Biochemist: The target is UPF0102 protein SAMN05444141_103372 from Pseudovibrio, or possibly one domain of it, and the binder is an antibody Fv.

Target: MQDPQKTPRATKSNLLKKQAAYRKGLQAELKAEMLLRQAGWQILERRYKTKQGEIDLIAEQDQTIVFVEVKARRGVDDGLYAITQRSQRRIANAAREWVSHHHEVVGKTLRFDAVILPKHGEAQHFPNLFEAEIF

Starting design: VH: EVQLVQSGAEVKKPGESLKISCKGSGYSFTTYYFGWVRQMPGKGLEWMGIIFLDNSNTRYSPSFQGQVTISADKSISTAYLQWSSLKASDTAMYYCARSRGGLPIMVFWGQGTLVTVSS VL: DIQMTQSPSSLSASVGDRVTITCRASQSIGIALNWYQQKPGKAPKLLIYAADMLRSGVPSRFSGSGSGTDFTLTISSLQPEDFATYYCQQLDSEPFTFGQGTKVEVK

Backbone model:
């Protein structure tokens, strides 16, 4: 025998927390996108999702394609190396799939970057956060 | 901590050339921006342009394109603003600003350089 | 060019007052708006970028809000050091134009 009233209430609280985290992440990604555009980057993709991974932003400037992880953290130090090996693998898998559909980028530099947005203070862009084999 | 020190006040005549400077202190990776802002006497702020120190990529407000030259020497972390022929209407305070890194969020500001151009 | 119009051009206030300054863009700029404070004889100081992000070291009594064309800077409880001129700047498209300024004076 189950208590259906307690189950729906616990599920509703978990859904509200997930919705709040999703909206916070979206706001951070919109800010990162705008700041990258101000820095001269052309945004190619937002929230590129595949079965094997996802990338928050894909951008181009000159002959460089960047796959960007966006993090909203209490401070910049908290986010600098918080990207796990699993997260790096998922980003790289999504990047391989994206490149497989964009043959025009052959010969360009591919890079994995982060943009960290602190609760207070200025956002920072970290180029070359990690390396991965794409080609 | 980054501090921006601008060159001293200038008193010039119309037709003279001028080059003013803005020097950053501290460490220097070159992956940051300098920007220039004009403030005419008793007036508001005007964005003049921006330069990315790493590659010298320079962008100007159309109002200043061809009127000034923005340049930099990344070996000494210094940005420049230059006129080939000053006009009386160039009389203003000129501020430089600098980003922390590769996003153009101008958090560091110089003290300003007063340029006076009078006949 | 995107025109930025601030309101009011000036205001008088007392310490402890809530102060609200508005900035209106001639076209949508998303959230690409900065706020600056400038005191006489001093360089501008960045307060807020991306409409609502406080620069490091800026007191929490300062807040920004808005998107699209209408933006607000709020000082929740005015302090003696807050008497200054405030400028907005759009950074959606070049040239990155400033508003004309709002002078906050002692009453």

Where is the site?

Structural biologist: It spans a target helix, from Gln27 to Ala39, and a strand-loop-strand stretch from Val115 to His125. HC and LC mark the binder's heavy and light chains, each numbered sequentially. The structures are models, so every effect on binding is a prediction too.

Biochemist: The first round is LC A32L, in CDR-L1, where alanine rests against target Met34. What happens?

Structural biologist: Predicted binding is greatly reduced, and the starting design stays. No reliable pose emerges; leucine is probably too bulky so near the helix.

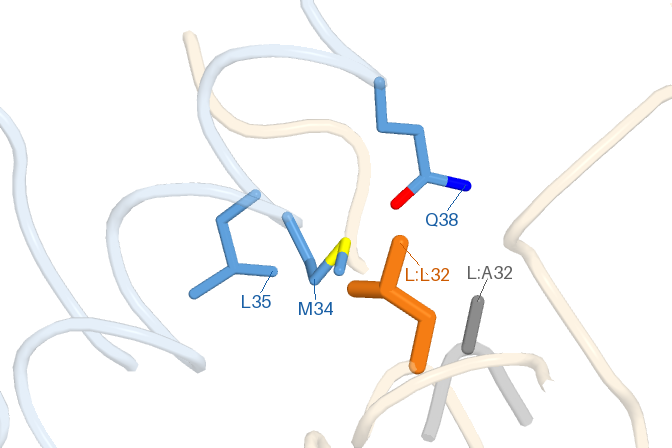
LC A32L beside target Met34, Leu35 and Gln38, with the old side chain gray, the new one orange and the target's residues blue. Only one of the repeated predictions is pictured each time, with dashes for its possible hydrogen bonds; the text goes by what most predictions agree on, which may be fewer bonds.

Biochemist: What about HC R59Y? This CDR-H2 arginine hydrogen-bonds to the backbone of target Gln38.

Structural biologist: The variant is predicted to bind far more weakly, so arginine stays. Its placement is uncertain. Tyrosine may be unable to reproduce the bond made by a long, flexible donor.

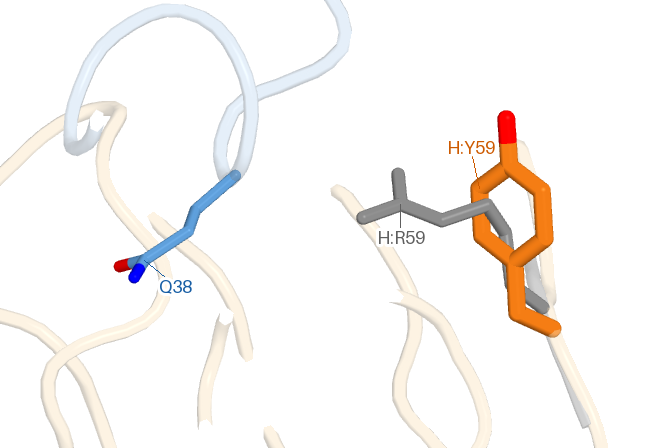
HC R59Y with target Gln38.

Biochemist: HC R100Y, in CDR-H3, replaces an arginine that forms a salt bridge with target Glu122 and touches Gln124.

Structural biologist: Predicted binding falls sharply, and the edit is dropped. The antibody docks differently, with tyrosine hydrogen-bonded to the backbone of target Leu44. Losing the charge pair likely removes an anchor.

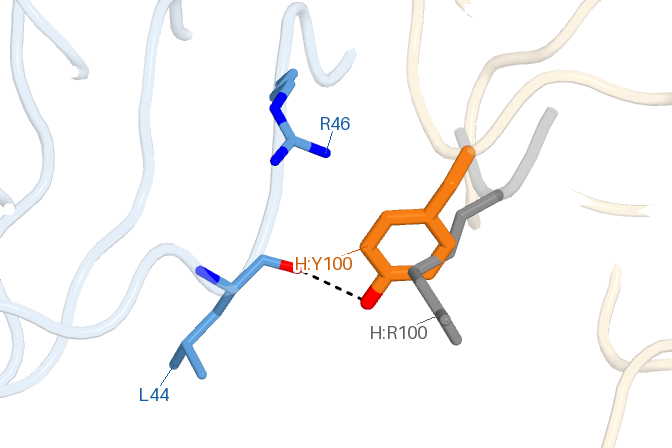
HC R100Y with target Leu44 and Arg46.

Biochemist: And LC A50L, in CDR-L2? That alanine only grazes target Lys31 and Met34.

Structural biologist: Predicted binding is much reduced, leaving the starting design ahead. There is no convincing pose. Sparse contact need not mean spare room, and leucine may crowd the helix.

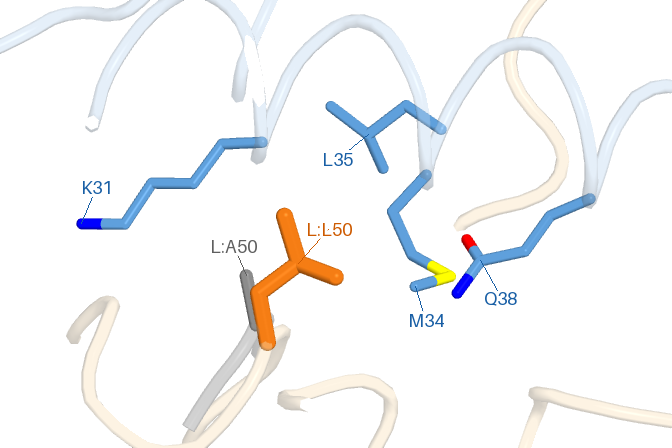
LC A50L with target Lys31, Met34, Leu35 and Gln38.

Biochemist: LC L54F is in the same loop. Leucine's backbone hydrogen-bonds to that of target Gly121.

Structural biologist: Predicted binding is improved, making this the best design so far. Phenylalanine keeps the backbone bond, which alone doesn't explain the gain. The ring may fit better beside the target's loop.

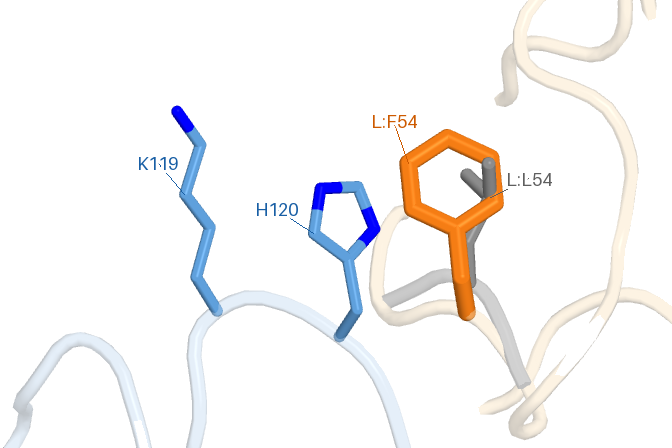
LC L54F with target Lys119 and His120.

Biochemist: Next is HC Y33W + LC I31L. In CDR-H1, tyrosine touches target Ala39 and hydrogen-bonds to its backbone; in CDR-L1, isoleucine lies against target Lys31 and Met34.

Structural biologist: The pair is predicted to bind more tightly, and both edits join LC Phe54. Tryptophan loses the hydrogen bond but still contacts Ala39, while leucine keeps both partners. A broader ring or differently branched chain might pack better, but neither edit can be credited separately.

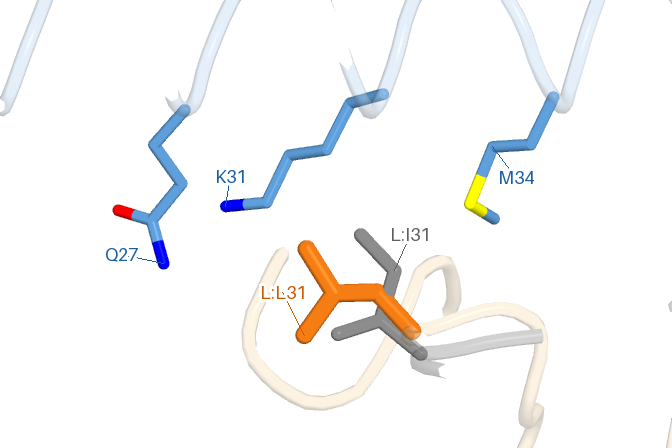
LC I31L with target Gln27, Lys31 and Met34.

Biochemist: How does LC D52N fare? The CDR-L2 aspartate has a salt bridge to target Lys31.

Structural biologist: Predicted binding drops steeply, so aspartate remains. The variant finds no dependable pose. Asparagine is nearly the same size but neutral, which suggests the charge matters.

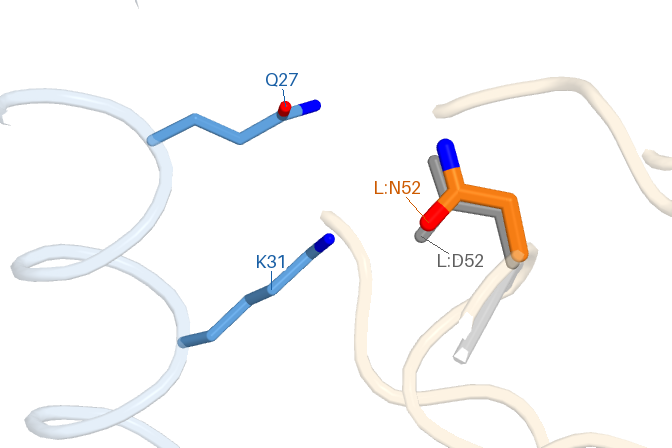
LC D52N with target Gln27 and Lys31.

Biochemist: HC R59S returns to the arginine bonded to target Gln38's backbone.

Structural biologist: It is predicted to bind much more weakly and is set aside. The pose changes, with serine hydrogen-bonding to target Arg37. Serine is probably too short for the original bond.

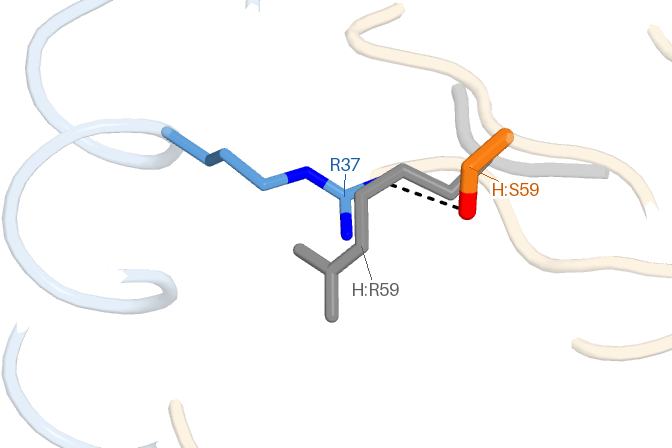
HC R59S with target Arg37.

Biochemist: What does LC A32L do now, with its neighbor changed to leucine? The alanine still touches target Met34.

Structural biologist: Again predicted binding is greatly reduced, and alanine is kept. With no credible pose in either background, the space here seems to suit a small residue.

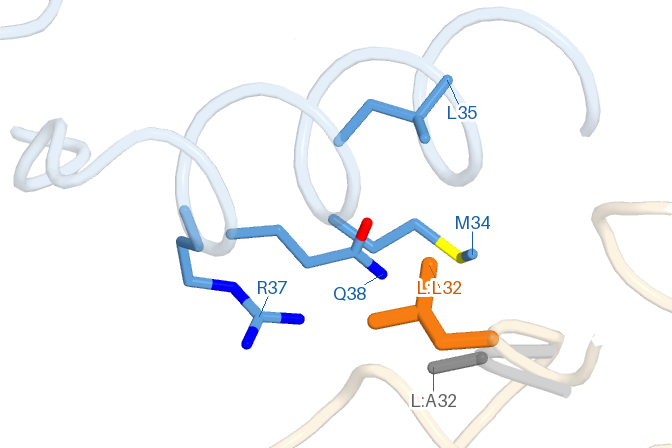
LC A32L with target Met34, Leu35, Arg37 and Gln38.

Biochemist: Then LC F96W, in CDR-L3, where phenylalanine just brushes target Gln38?

Structural biologist: This variant is predicted to bind more tightly and becomes the best design so far. Tryptophan sits against Gln38, its larger ring apparently closing a gap that phenylalanine leaves.

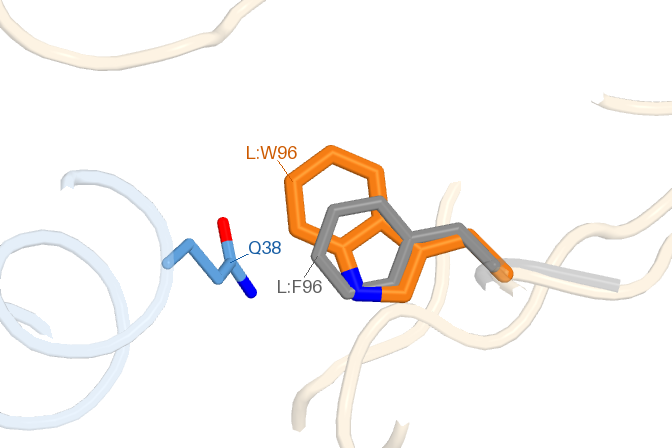
LC F96W with target Gln38.

Biochemist: HC L103T changes a CDR-H3 leucine nestled among target Leu35, Leu36, Ala123, Gln124 and His125.

Structural biologist: Predicted binding is heavily reduced, so leucine stays. The antibody moves, and threonine contacts target Gln88 and Leu129, hydrogen-bonding to the latter's backbone. Being smaller and polar, it probably fills the original, partly hydrophobic niche poorly.

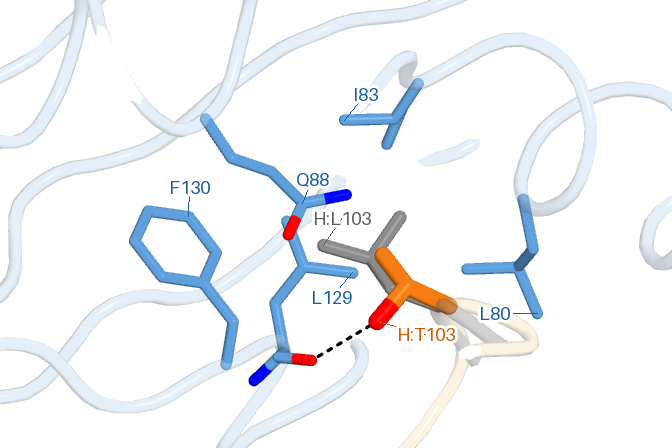
HC L103T with target Leu80, Ile83, Gln88, Leu129 and Phe130.

Biochemist: And HC I105Y, in the same loop? Isoleucine touches target Leu35, Glu122 and Ala123.

Structural biologist: Predicted binding suffers a large loss, and the edit is discarded. In a different pose, tyrosine lies against target Gln85 and hydrogen-bonds to Gln88. Its long ring may not fit between the original helix and loop.

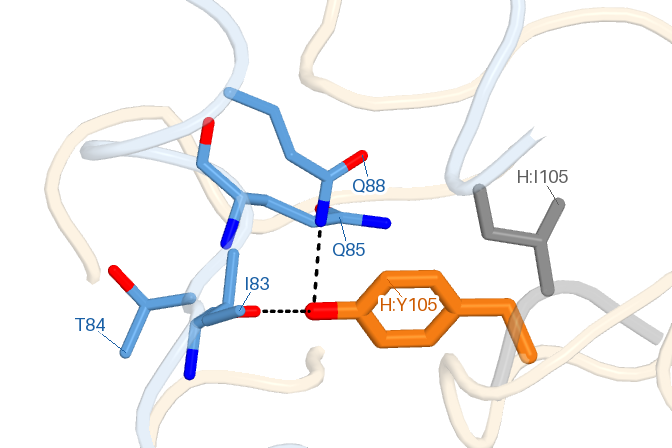
HC I105Y with target Ile83, Thr84, Gln85 and Gln88.

Biochemist: HC L103F + HC I105Y replaces both of those aliphatic residues, which share target Leu35 and Ala123.

Structural biologist: The combination is predicted to bind far more weakly, and neither edit is kept. In the altered pose, phenylalanine touches target Tyr81 and Thr84 and makes a backbone hydrogen bond with Leu80, while tyrosine again meets Gln85 and Gln88. Tyrosine alone already causes a large predicted loss, so phenylalanine's own effect is unclear.

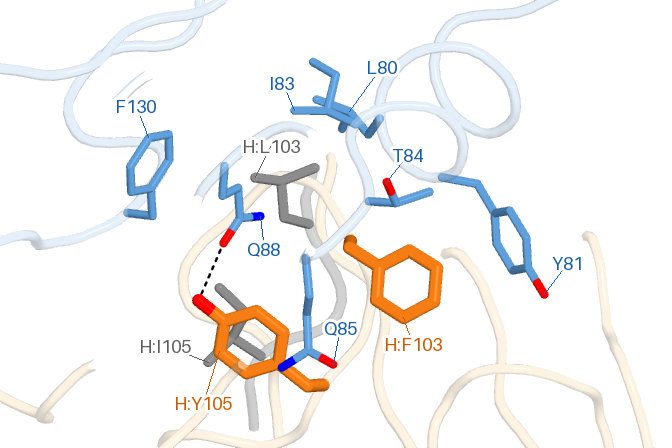
HC L103F + HC I105Y with target Leu80, Tyr81, Ile83, Thr84, Gln85, Gln88 and Phe130.

Biochemist: What about LC S56R, in CDR-L2? Serine's backbone hydrogen-bonds to target Glu122.

Structural biologist: Predicted binding is sharply reduced, and serine is retained. The antibody shifts, with arginine forming a salt bridge to target Glu131. Arginine could make the same backbone bond, so its bulk or charge may be responsible.

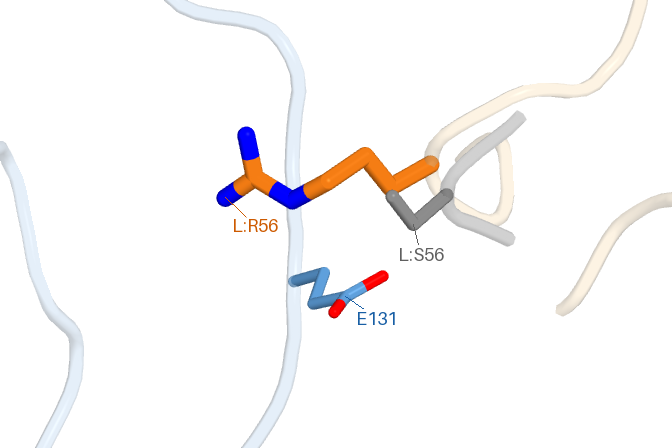
LC S56R with target Glu131.

Biochemist: HC R59D puts an acid in place of the arginine that reaches target Gln38's backbone.

Structural biologist: Predicted binding is far weaker, so arginine stays. No trustworthy pose appears. Aspartate cannot normally donate a hydrogen bond, and the results with tyrosine, serine and aspartate together suggest a need for arginine's reach and positively charged donor group.

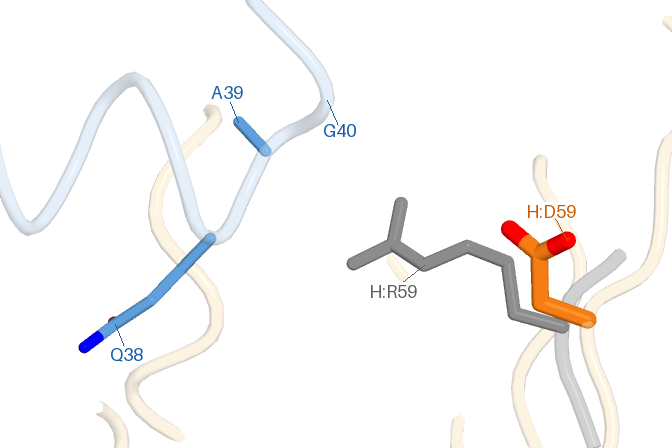
HC R59D with target Gln38, Ala39 and Gly40.

Biochemist: Which design is best overall?

Structural biologist: The one with HC Y33W + LC I31L + LC L54F + LC F96W. It is predicted to bind far more tightly than the start, with a confidently modeled interface in which LC Phe54 also rests against target His120.

Final design: VH: EVQLVQSGAEVKKPGESLKISCKGSGYSFTTYWFGWVRQMPGKGLEWMGIIFLDNSNTRYSPSFQGQVTISADKSISTAYLQWSSLKASDTAMYYCARSRGGLPIMVFWGQGTLVTVSS VL: DIQMTQSPSSLSASVGDRVTITCRASQSIGLALNWYQQKPGKAPKLLIYAADMFRSGVPSRFSGSGSGTDFTLTISSLQPEDFATYYCQQLDSEPWTFGQGTKVEVK

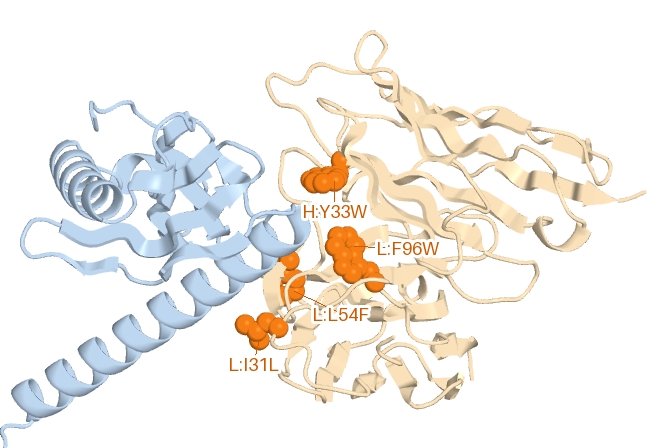
The final complex, with the target pale blue, the binder pale orange and side chains that differ from the start as orange spheres.

Biochemist: So what does this target want from a binder?

Structural biologist: The predictions favor three polar anchors: acidic LC Asp52 against target Lys31, basic HC Arg100 against target Glu122, and HC Arg59 reaching target Gln38's backbone. They favor aliphatic HC Leu103 and Ile105 around target Leu35 and Ala123, small alanines at LC 32 and 50 against the helix, and serine at LC 56. Large rings suit LC 54 by the target's loop and LC 96 by target Gln38, while HC Trp33 and LC Leu31 are supported only as a pair.

They argue against removing the anchors' charges, enlarging those alanines, or introducing threonine at HC 103, tyrosine at HC 105 or arginine at LC 56. The predicted gains come from conservative changes that preserve the anchors and the pose.